The target is the DUF91 domain-containing protein from Thermoprotei archaeon.

Target sequence: MYHGLKGSKVEVDVIIREGEVVAIEAESYAEEEDVDALALKTRYLERILGKRVAKAYIVAVNISKEALKRAKELGIEAISGNTVG

Starting binder design: SLSEEAQKLYEKLMKKLYKKELSRYEKIAKKKGYNPKKIEEMKKNVSVESALDFDGLKKLLEEVGFTEKEQEKIVKQNKKFPKTFPKELKKHFN

A model of the two together, with the target as the first chain:
């Protein structure tokens, strides 16, 4: 049983500047599941804020090839030093 | 030049990322039977300076029990991550 599913799901960093909402998630090693979770968090943020998330970023030291591909599919921008896999 | 807001985000992001790195190394150390206590101590006092101190990271990993090959791989991976505010994020600041 996991307890990280309540309000902690909004622990993504958010920038709100002049009506623009930007979501940023930091990971040591980003997997496909982390990318999918960020996508869900952005939809949740849109509901709470009543505004579109203009851009979401996953920032990682390492990102798997699968996570990178998934990020491209979902329109999430990856900022990483290494692609692994 | 970086706005005050962008600088604060950069510092938060670098510290958060390094804490996550240290947590990952702590997990690996436990699984391999190394001694992660120095990692636990470092996590309590993370700074941007420590996050960019690659010689310090290598020493930490050595004291924990990581092999030279493991140390070199981890440090190399960290060196490849941008050492300045990512340009992709700059466009959201003036």
């Amino acid at each position: 049983m996991y307890h990280g599913l309540k309000g902690s799901k909004v622990e993504v960093d958010v920038i709100i500047r002049e009506g623009e909402v930007v979501a940023i998630e930091a990971e040591s090693y980003a997997e496909e599941e982390d990318v999918d979770a960020l996508a869900l968090k952005t939809r949740y943020l849109e509901r709470i804020l009543g505004k579109r998330v203009a851009k979401a970023y996953i920032v990682a030291v390492n990102i798997s090839k699968e996570a990178l591909k998934r990020a491209k599919e979902l329109g999430i921008e990856a900022i990483s030093g290494n692609t692994v896999g | 030049s970086l706005s005050e807001e962008a600088q604060k985000l950069y510092e938060k992001l670098m510290k958060k990322l390094y804490k996550k790195e240290l947590s990952r190394y702590e997990k690996i150390a436990k699984k391999k039977g190394y001694n992660p206590k120095k990692i636990e101590e470092m996590k309590k006092n993370v700074s941007v300076e420590s996050a960019l101190d690659f010689d310090g990271l290598k020493k930490l990993l050595e004291e924990v029990g990581f092999t030279e090959k493991e140390q070199e791989k981890i440090v190399k991976q960290n060196k490849k991550f941008p050492k300045t505010f990512p340009k992709e994020l700059k466009k959201h600041f003036n």

Every structure and every change in binding described here is the output of a computational model judging predicted interfaces; none has been measured.

The first variant applies K80N + F81Y + L89N + F93L to the starting design, which serves as the current lead. The entry for this set lists its predicted effect on binding as strongly unfavorable. All four residues lie on helix 5 of the binder. In the lead, Lys80 rests against Gly81 and Asn82 of the target, Phe81 against Val59, Ala60 and Ser80, Leu89 against Ile24, Tyr57 and Ile79, and Phe93 against Ile15 and Arg17. The model does not settle on a pose for the variant, so the new contacts cannot be read. One likely factor is polar Asn89 facing a largely greasy patch. The lead is unchanged.

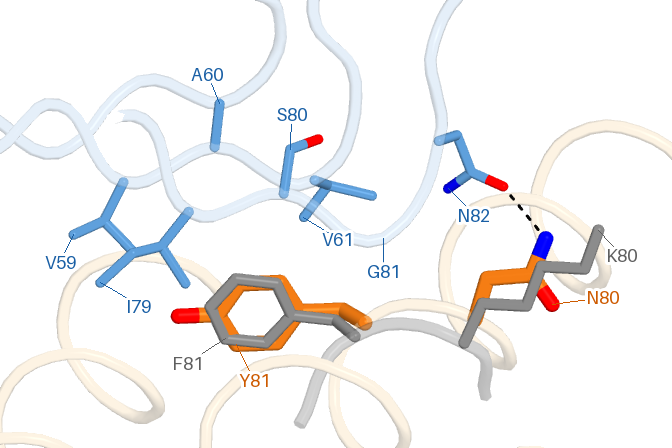
Close-up of K80N and F81Y, with the old side chains gray, the new ones orange and the target's residues, among them Val59, Ala60, Ser80 and Asn82, blue. In every panel, a dashed line is a polar contact in that particular model; the text counts only contacts that most of the models share.

The next variant is K12F + H92R. Predicted affinity of the binder for the target increases relative to the current lead. On helix 1, Lys12 forms a salt bridge with target Asp13; Phe12 gives that up and packs against Tyr2 and Asp13. On helix 5, His92 hydrogen-bonds to Glu20 and Tyr57 of the target. Arg92 instead forms a salt bridge with Glu77 and lies along Tyr57 and Ile79, while the backbone hydrogen bond to Arg17 persists. The new pairing of opposite charges at Glu77 may help, though the two edits are not separated here. Both are carried forward in the new lead.

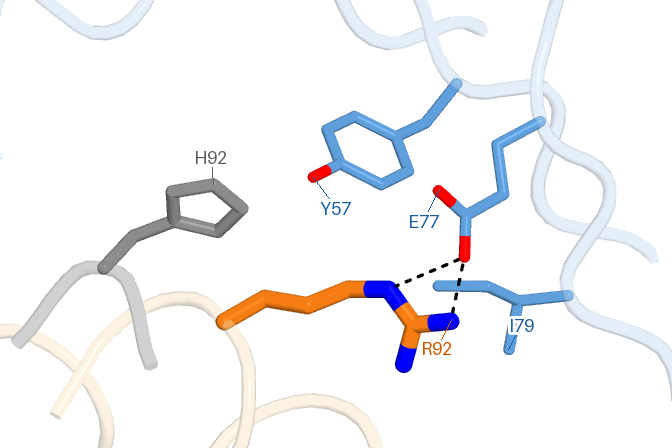
Close-up of H92R, with the old binder laid onto the new pose, near Tyr57, Glu77 and Ile79 of the target.

L17A + D53N follows. With this pair, binding is predicted to come out far weaker than for the current lead. Leu17, on helix 1, packs against Ala26, Glu27 and Val59 of the target, whereas Ala17 only grazes its surroundings. Residue 53 sits in a loop and has no lasting target contact as either Asp or Asn. The loss therefore probably stems mainly from the smaller side chain at position 17, which covers less nonpolar surface. The lead stays as it was.

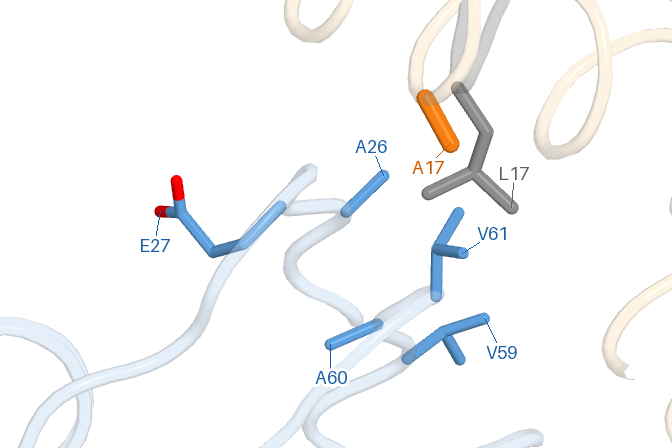
Close-up of L17A near Ala26, Glu27 and Val59 of the target.

The next variant combines E5K + K20M + E21V + R92Y. Its entry lists the predicted effect on binding as strongly unfavorable. In the lead, three of these residues form salt bridges with the target: Glu5 with Arg17, Lys20 with Glu27, and Arg92 with Glu77. The fourth, Glu21, hydrogen-bonds to Ser28. No dependable pose emerges for the variant. The edits remove all three charge pairs, and Lys5 would bring a positive charge toward Arg17, which plausibly contributes; the share of each edit is unknown. None is kept.

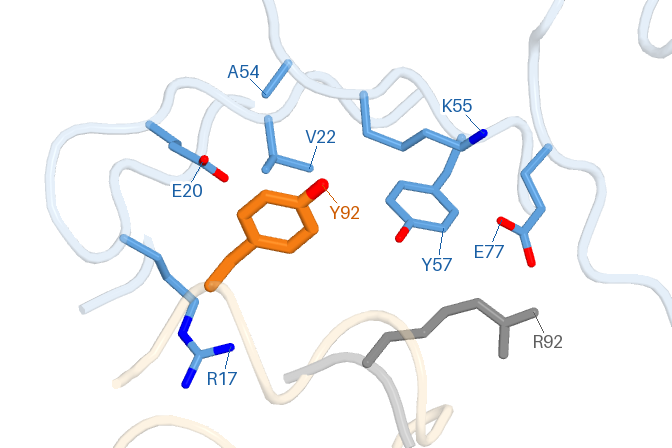
Close-up of R92Y, with the variant laid onto the earlier design's pose, near Arg17, Tyr57 and Glu77 of the target.

K16L + L17F + E21R + R24L changes four residues of helix 1. Predicted affinity for the target decreases greatly relative to the current lead. Before the edits, Lys16 pairs with Asp13 and touches Ala26, Leu17 packs against Ala26, Glu27 and Val59, and both Glu21 and Arg24 hydrogen-bond to Ser28. Again the model offers no trustworthy placement of the new side chains. Leu16 cannot pair with Asp13 as lysine does, which may be part of the cost, but the set does not show which edit matters most. The lead is retained.

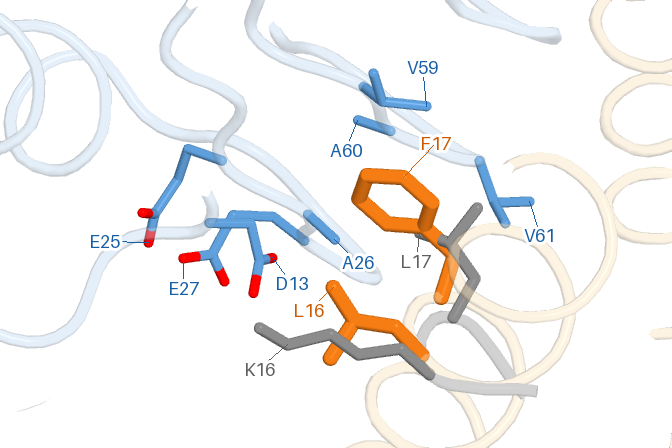
Close-up of K16L and L17F, with the variant laid onto the earlier design's pose, near Asp13, Ala26, Glu27 and Val59 of the target.

The next set is K8Y + F12W + E21R + R92F. With it, binding is predicted to come out far weaker than for the current lead. Lys8 has no steady target contact in the lead, Phe12 packs on Tyr2 and Asp13, Glu21 hydrogen-bonds to Ser28, and Arg92 holds Glu77 while lying on Tyr57 and Ile79. The variant's pose is too uncertain to interpret. Phe92 could still offer an aromatic surface but no charge for Glu77, a possible reason for some of the loss. The lead does not change.

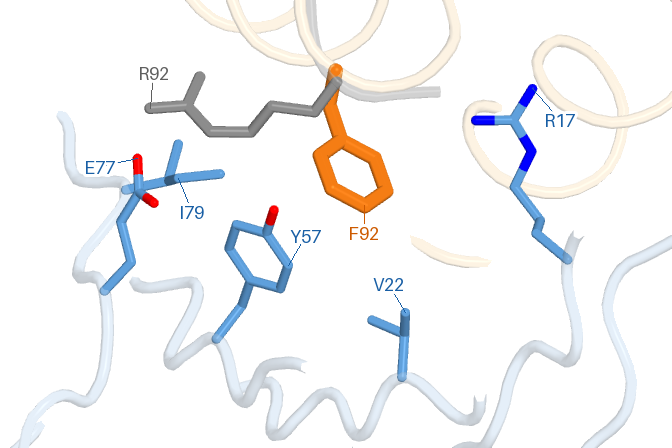
Close-up of R92F, with the variant laid onto the earlier design's pose, near Tyr57, Glu77 and Ile79 of the target.

K16N + Q77H touches both binding helices. The entry for the pair lists its predicted effect as strongly unfavorable. Asn16 still reaches Asp13 through a hydrogen bond, but the salt bridge and the contact with Ala26 are gone. Gln77, on helix 5, makes a backbone hydrogen bond to target Asn82; with His77 that bond disappears, and the residue hydrogen-bonds to Ser28 instead. Losing the charge pair at Asp13 may weaken the fit, although the helix 5 change could matter as much. Neither edit is kept.

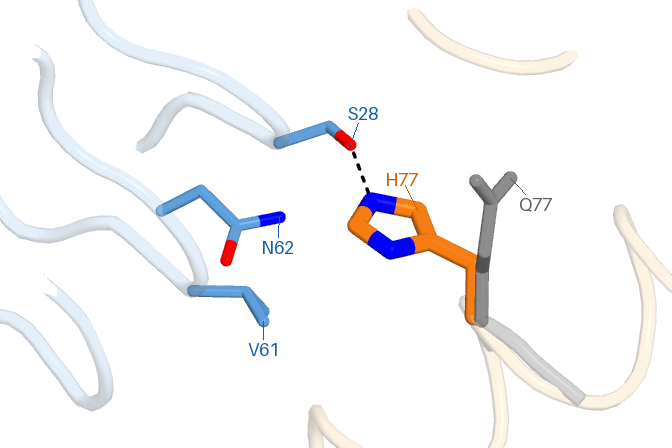
Close-up of Q77H, with the old binder laid onto the new pose, near Ser28, Val61 and Asn62 of the target.

F12K + P86A restores the starting design's lysine at position 12. Predicted affinity is maintained, about level with the current lead. Lys12 regains its salt bridge with Asp13 and gives up the packing of Phe12 on Tyr2. Residue 86, on helix 5, has no steady target contact as Pro or Ala. The likeliest reading is that charge pairing and aromatic packing are roughly interchangeable at position 12. The lead keeps Phe12 and Pro86.

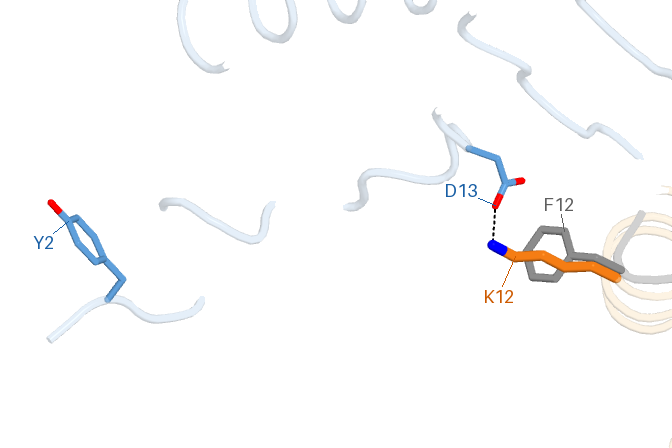
Close-up of F12K near Tyr2 and Asp13 of the target.

Next comes Q77E + F93I. With these edits, binding is predicted to come out far weaker than for the current lead. Glu77 retains the backbone hydrogen bond to Asn82 and adds a hydrogen bond to Asn62. Near the end of helix 5, Ile93 retains the backbone hydrogen bond to Arg17 and the packing on Tyr57 but loses Val22. The smaller, nonaromatic side chain at 93 may be the weak point, yet these modest contact changes do not fully explain so large a drop. The lead stands.

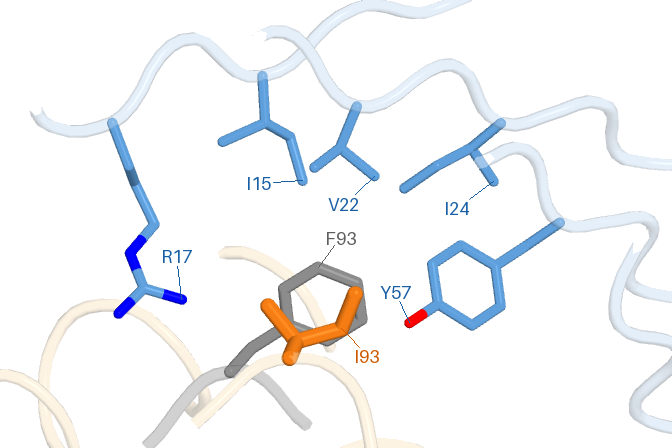
Close-up of F93I near Arg17, Val22 and Tyr57 of the target.

E4K + Y10F + Y18F + R92N is tried next. Its entry lists a strongly unfavorable predicted effect on binding. Residues 4, 10 and 18, all on helix 1, have no steady target contact before or after. Asn92 preserves the backbone hydrogen bond to Arg17 and the packing on Tyr57, but it loses the salt bridge with Glu77 and the contact with Ile79. Glu5, though unedited, also loses its salt bridge with Arg17. Removing the positive charge at 92 is the most visible candidate cause, not a proven one. The lead remains.

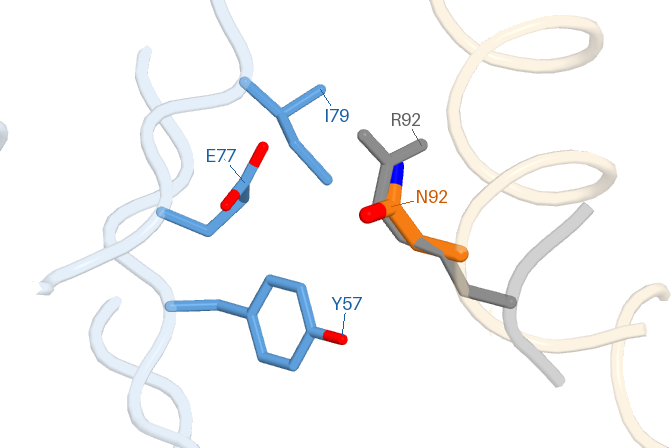
Close-up of R92N near Tyr57, Glu77 and Ile79 of the target.

L9Q + K20N alters two contact residues of helix 1. Predicted affinity decreases greatly relative to the current lead. Leu9 packs on Ile15 and Ile24; Gln9 keeps only Ile15. Lys20 hydrogen-bonds to the backbone of Ala26 and pairs with Glu27; Asn20 keeps the hydrogen bond but loses the salt bridge. A polar residue against two isoleucines and a missing charge opposite Glu27 both look costly, and the pair cannot be disentangled. Neither edit is adopted.

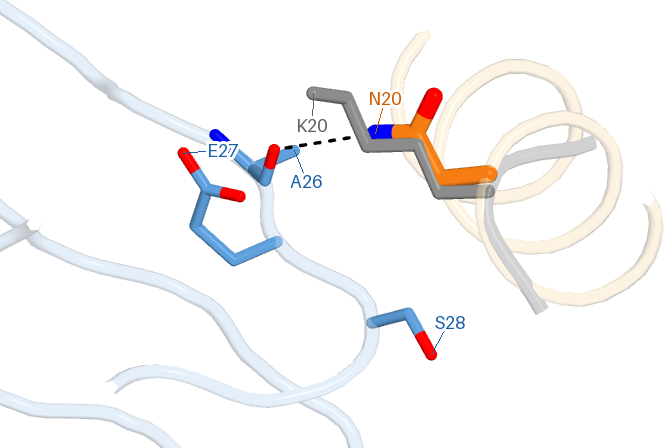
Close-up of K20N near Ala26, Glu27 and Ser28 of the target.

K16Q + Q77A revisits two positions. With this pair, binding is predicted to come out about equal to the current lead. Gln16 has only fleeting contact with Asp13 and Ala26, in place of the lysine's salt bridge. Ala77 no longer shows the steady backbone hydrogen bond to Asn82 and merely brushes Val61 and Asn62. The listed contacts would suggest a loss, so they do not explain the even result. The lead keeps Lys16 and Gln77.

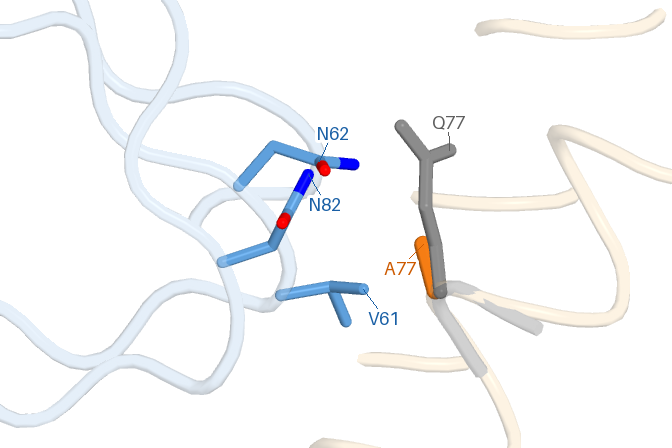
Close-up of Q77A near Val61, Asn62 and Asn82 of the target.

E21Q + F85L makes two changes of similar size. The entry for the pair lists its predicted effect on binding as plainly unfavorable. Gln21 reproduces the contacts of Glu21, a hydrogen bond to Ser28 and packing on Ser28 and Val61. On helix 5, Phe85 packs on Val59 and Ile79, while Leu85 makes no steady contact. The lost aromatic packing is thus the likelier source of the drop. The lead is unchanged.

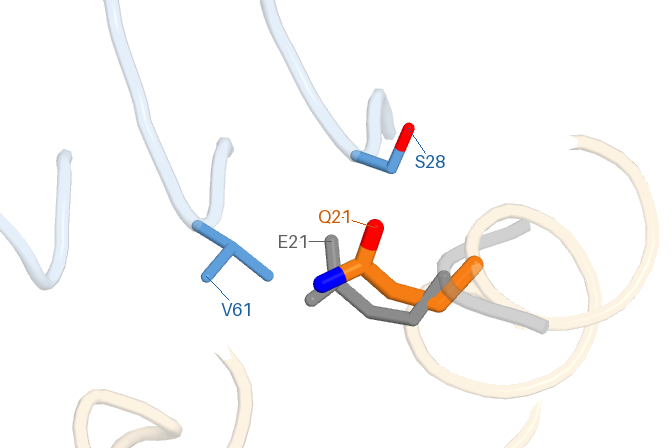
Close-up of E21Q near Ser28 and Val61 of the target.

The next variant is L9D + R24L + F81M + F85Y. Predicted affinity decreases greatly relative to the current lead. Asp9 gains a hydrogen bond to Tyr2 and a salt bridge with Arg17 but gives up Ile24. Leu24 loses the hydrogen bond to Ser28 and the contact with Tyr29. Met81 keeps Ala60, Val61 and Ser80 but drops Val59 and Gly81, and Tyr85 loses its steady contacts. The new polar bonds probably do not repay the lost nonpolar packing. All four edits are dropped.

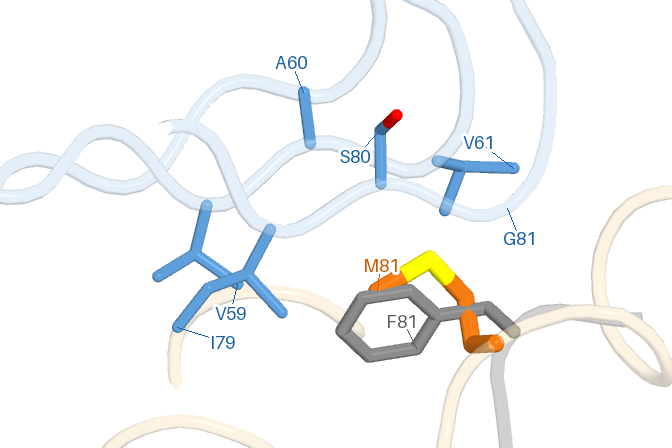
Close-up of F81M near Val59, Ala60, Val61, Ser80 and Gly81 of the target.

F85V + F93Y replaces two phenylalanines of helix 5. With both edits, binding is predicted to come out far weaker than for the current lead. Val85 loses the packing on Val59 and Ile79. Tyr93 packs on Arg17 but no longer makes the backbone hydrogen bond there, nor does it touch Val22 or Tyr57. The smaller side chain at 85 plausibly leaves nonpolar target surface uncovered, but position 93 may contribute equally. The lead stays in place.

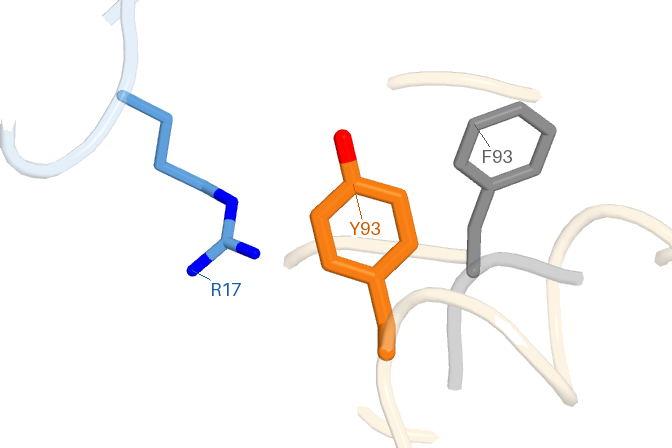
Close-up of F93Y, with the old binder laid onto the new pose, near Arg17 of the target.

S47T + L57F + P82A + T84V changes residues mostly away from the target. The entry for this set lists its predicted effect on binding as favorable. Residue 47 is in a loop, 57 on helix 4, and 82 and 84 on helix 5. None has a steady target contact before or after; Val84 at most brushes Ser80. The contacts do not explain the gain, and support for the binder's own fold is only a possibility. All four edits are carried forward in the new lead.

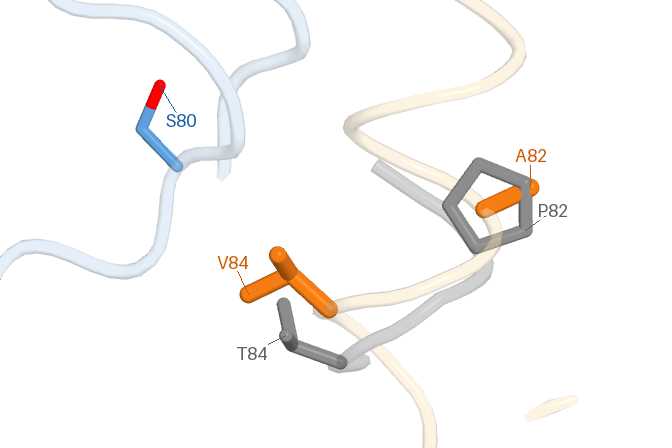
Close-up of P82A and T84V near Ser80 of the target.

L9D + E21K + F85Y + R92M is built on that lead. Predicted affinity decreases greatly by comparison. Asp9 keeps Met1 but loses Ile15 and Ile24, Lys21 loses the hydrogen bond to Ser28, and Tyr85 again makes no steady contact. Met92 packs on Ile24, Tyr57, Val59 and Ile79 but cannot form the salt bridge with Glu77. Extra greasy contact at 92 evidently does not rescue the set, perhaps because so much is lost elsewhere. The lead is kept.

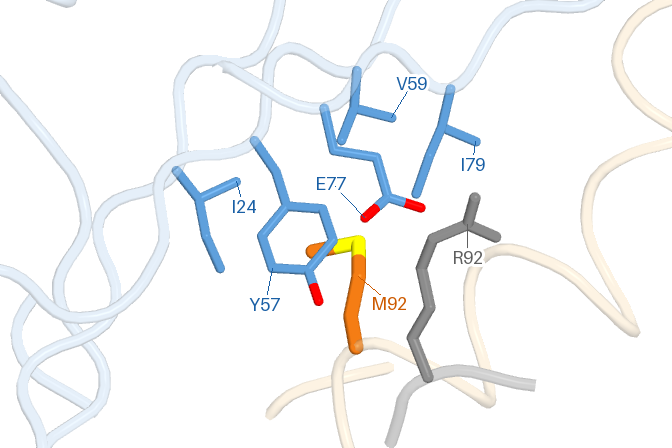
Close-up of R92M near Tyr57, Glu77 and Ile79 of the target.

The best design overall is therefore the variant that joins K12F + H92R with S47T + L57F + P82A + T84V, and its binding is predicted to be far stronger than that of the starting design.

Best design: SLSEEAQKLYEFLMKKLYKKELSRYEKIAKKKGYNPKKIEEMKKNVTVESALDFDGFKKLLEEVGFTEKEQEKIVKQNKKFAKVFPKELKKRFN

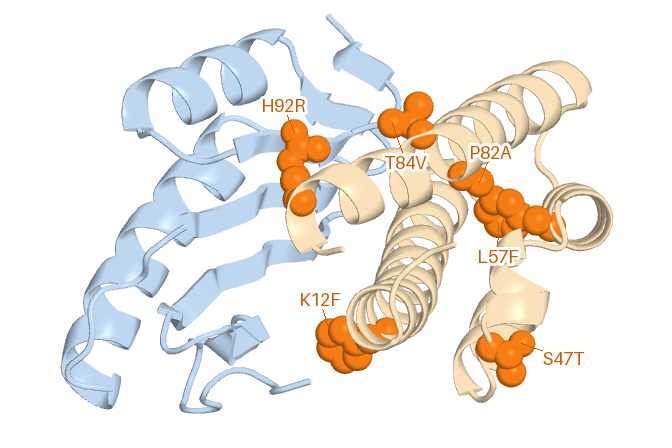
The whole complex of the best design, with the target pale blue, the binder pale orange and the side chains that differ from the start shown as orange spheres.

Taken together, the predictions favor a binder that lays two helices over this target and matches a nonpolar strand surface edged with charge. On helix 1, Leu9 and Leu17 cover Ile15, Ile24, Ala26 and Val59; polar residues at 9 and a small one at 17 appear only in weaker variants. On helix 5, Phe81, Phe85 and Phe93 supply aromatic bulk. Leu, Val and Tyr at 85 all lose steady contact, making that preference the clearest of the three, though every substitution there came with other edits.

Around this core, the predictions favor Arg92 opposite Glu77, since Tyr, Phe, Asn and Met all occur in much weaker sets. Glu5 opposite Arg17 and a hydrogen-bonding Glu21 near Ser28 also seem worth keeping, with Gln a possible stand-in at 21. Lys20 is best left alone, on more tentative evidence. Positions 12, 16 and 77 look more forgiving: Phe and Lys score alike at 12, and Gln16 with Ala77 is tolerated, although Asn16 with His77 is not. The things to avoid are polar residues against the isoleucines, trimmed aromatics on helix 5, and the loss of several charge pairs at once.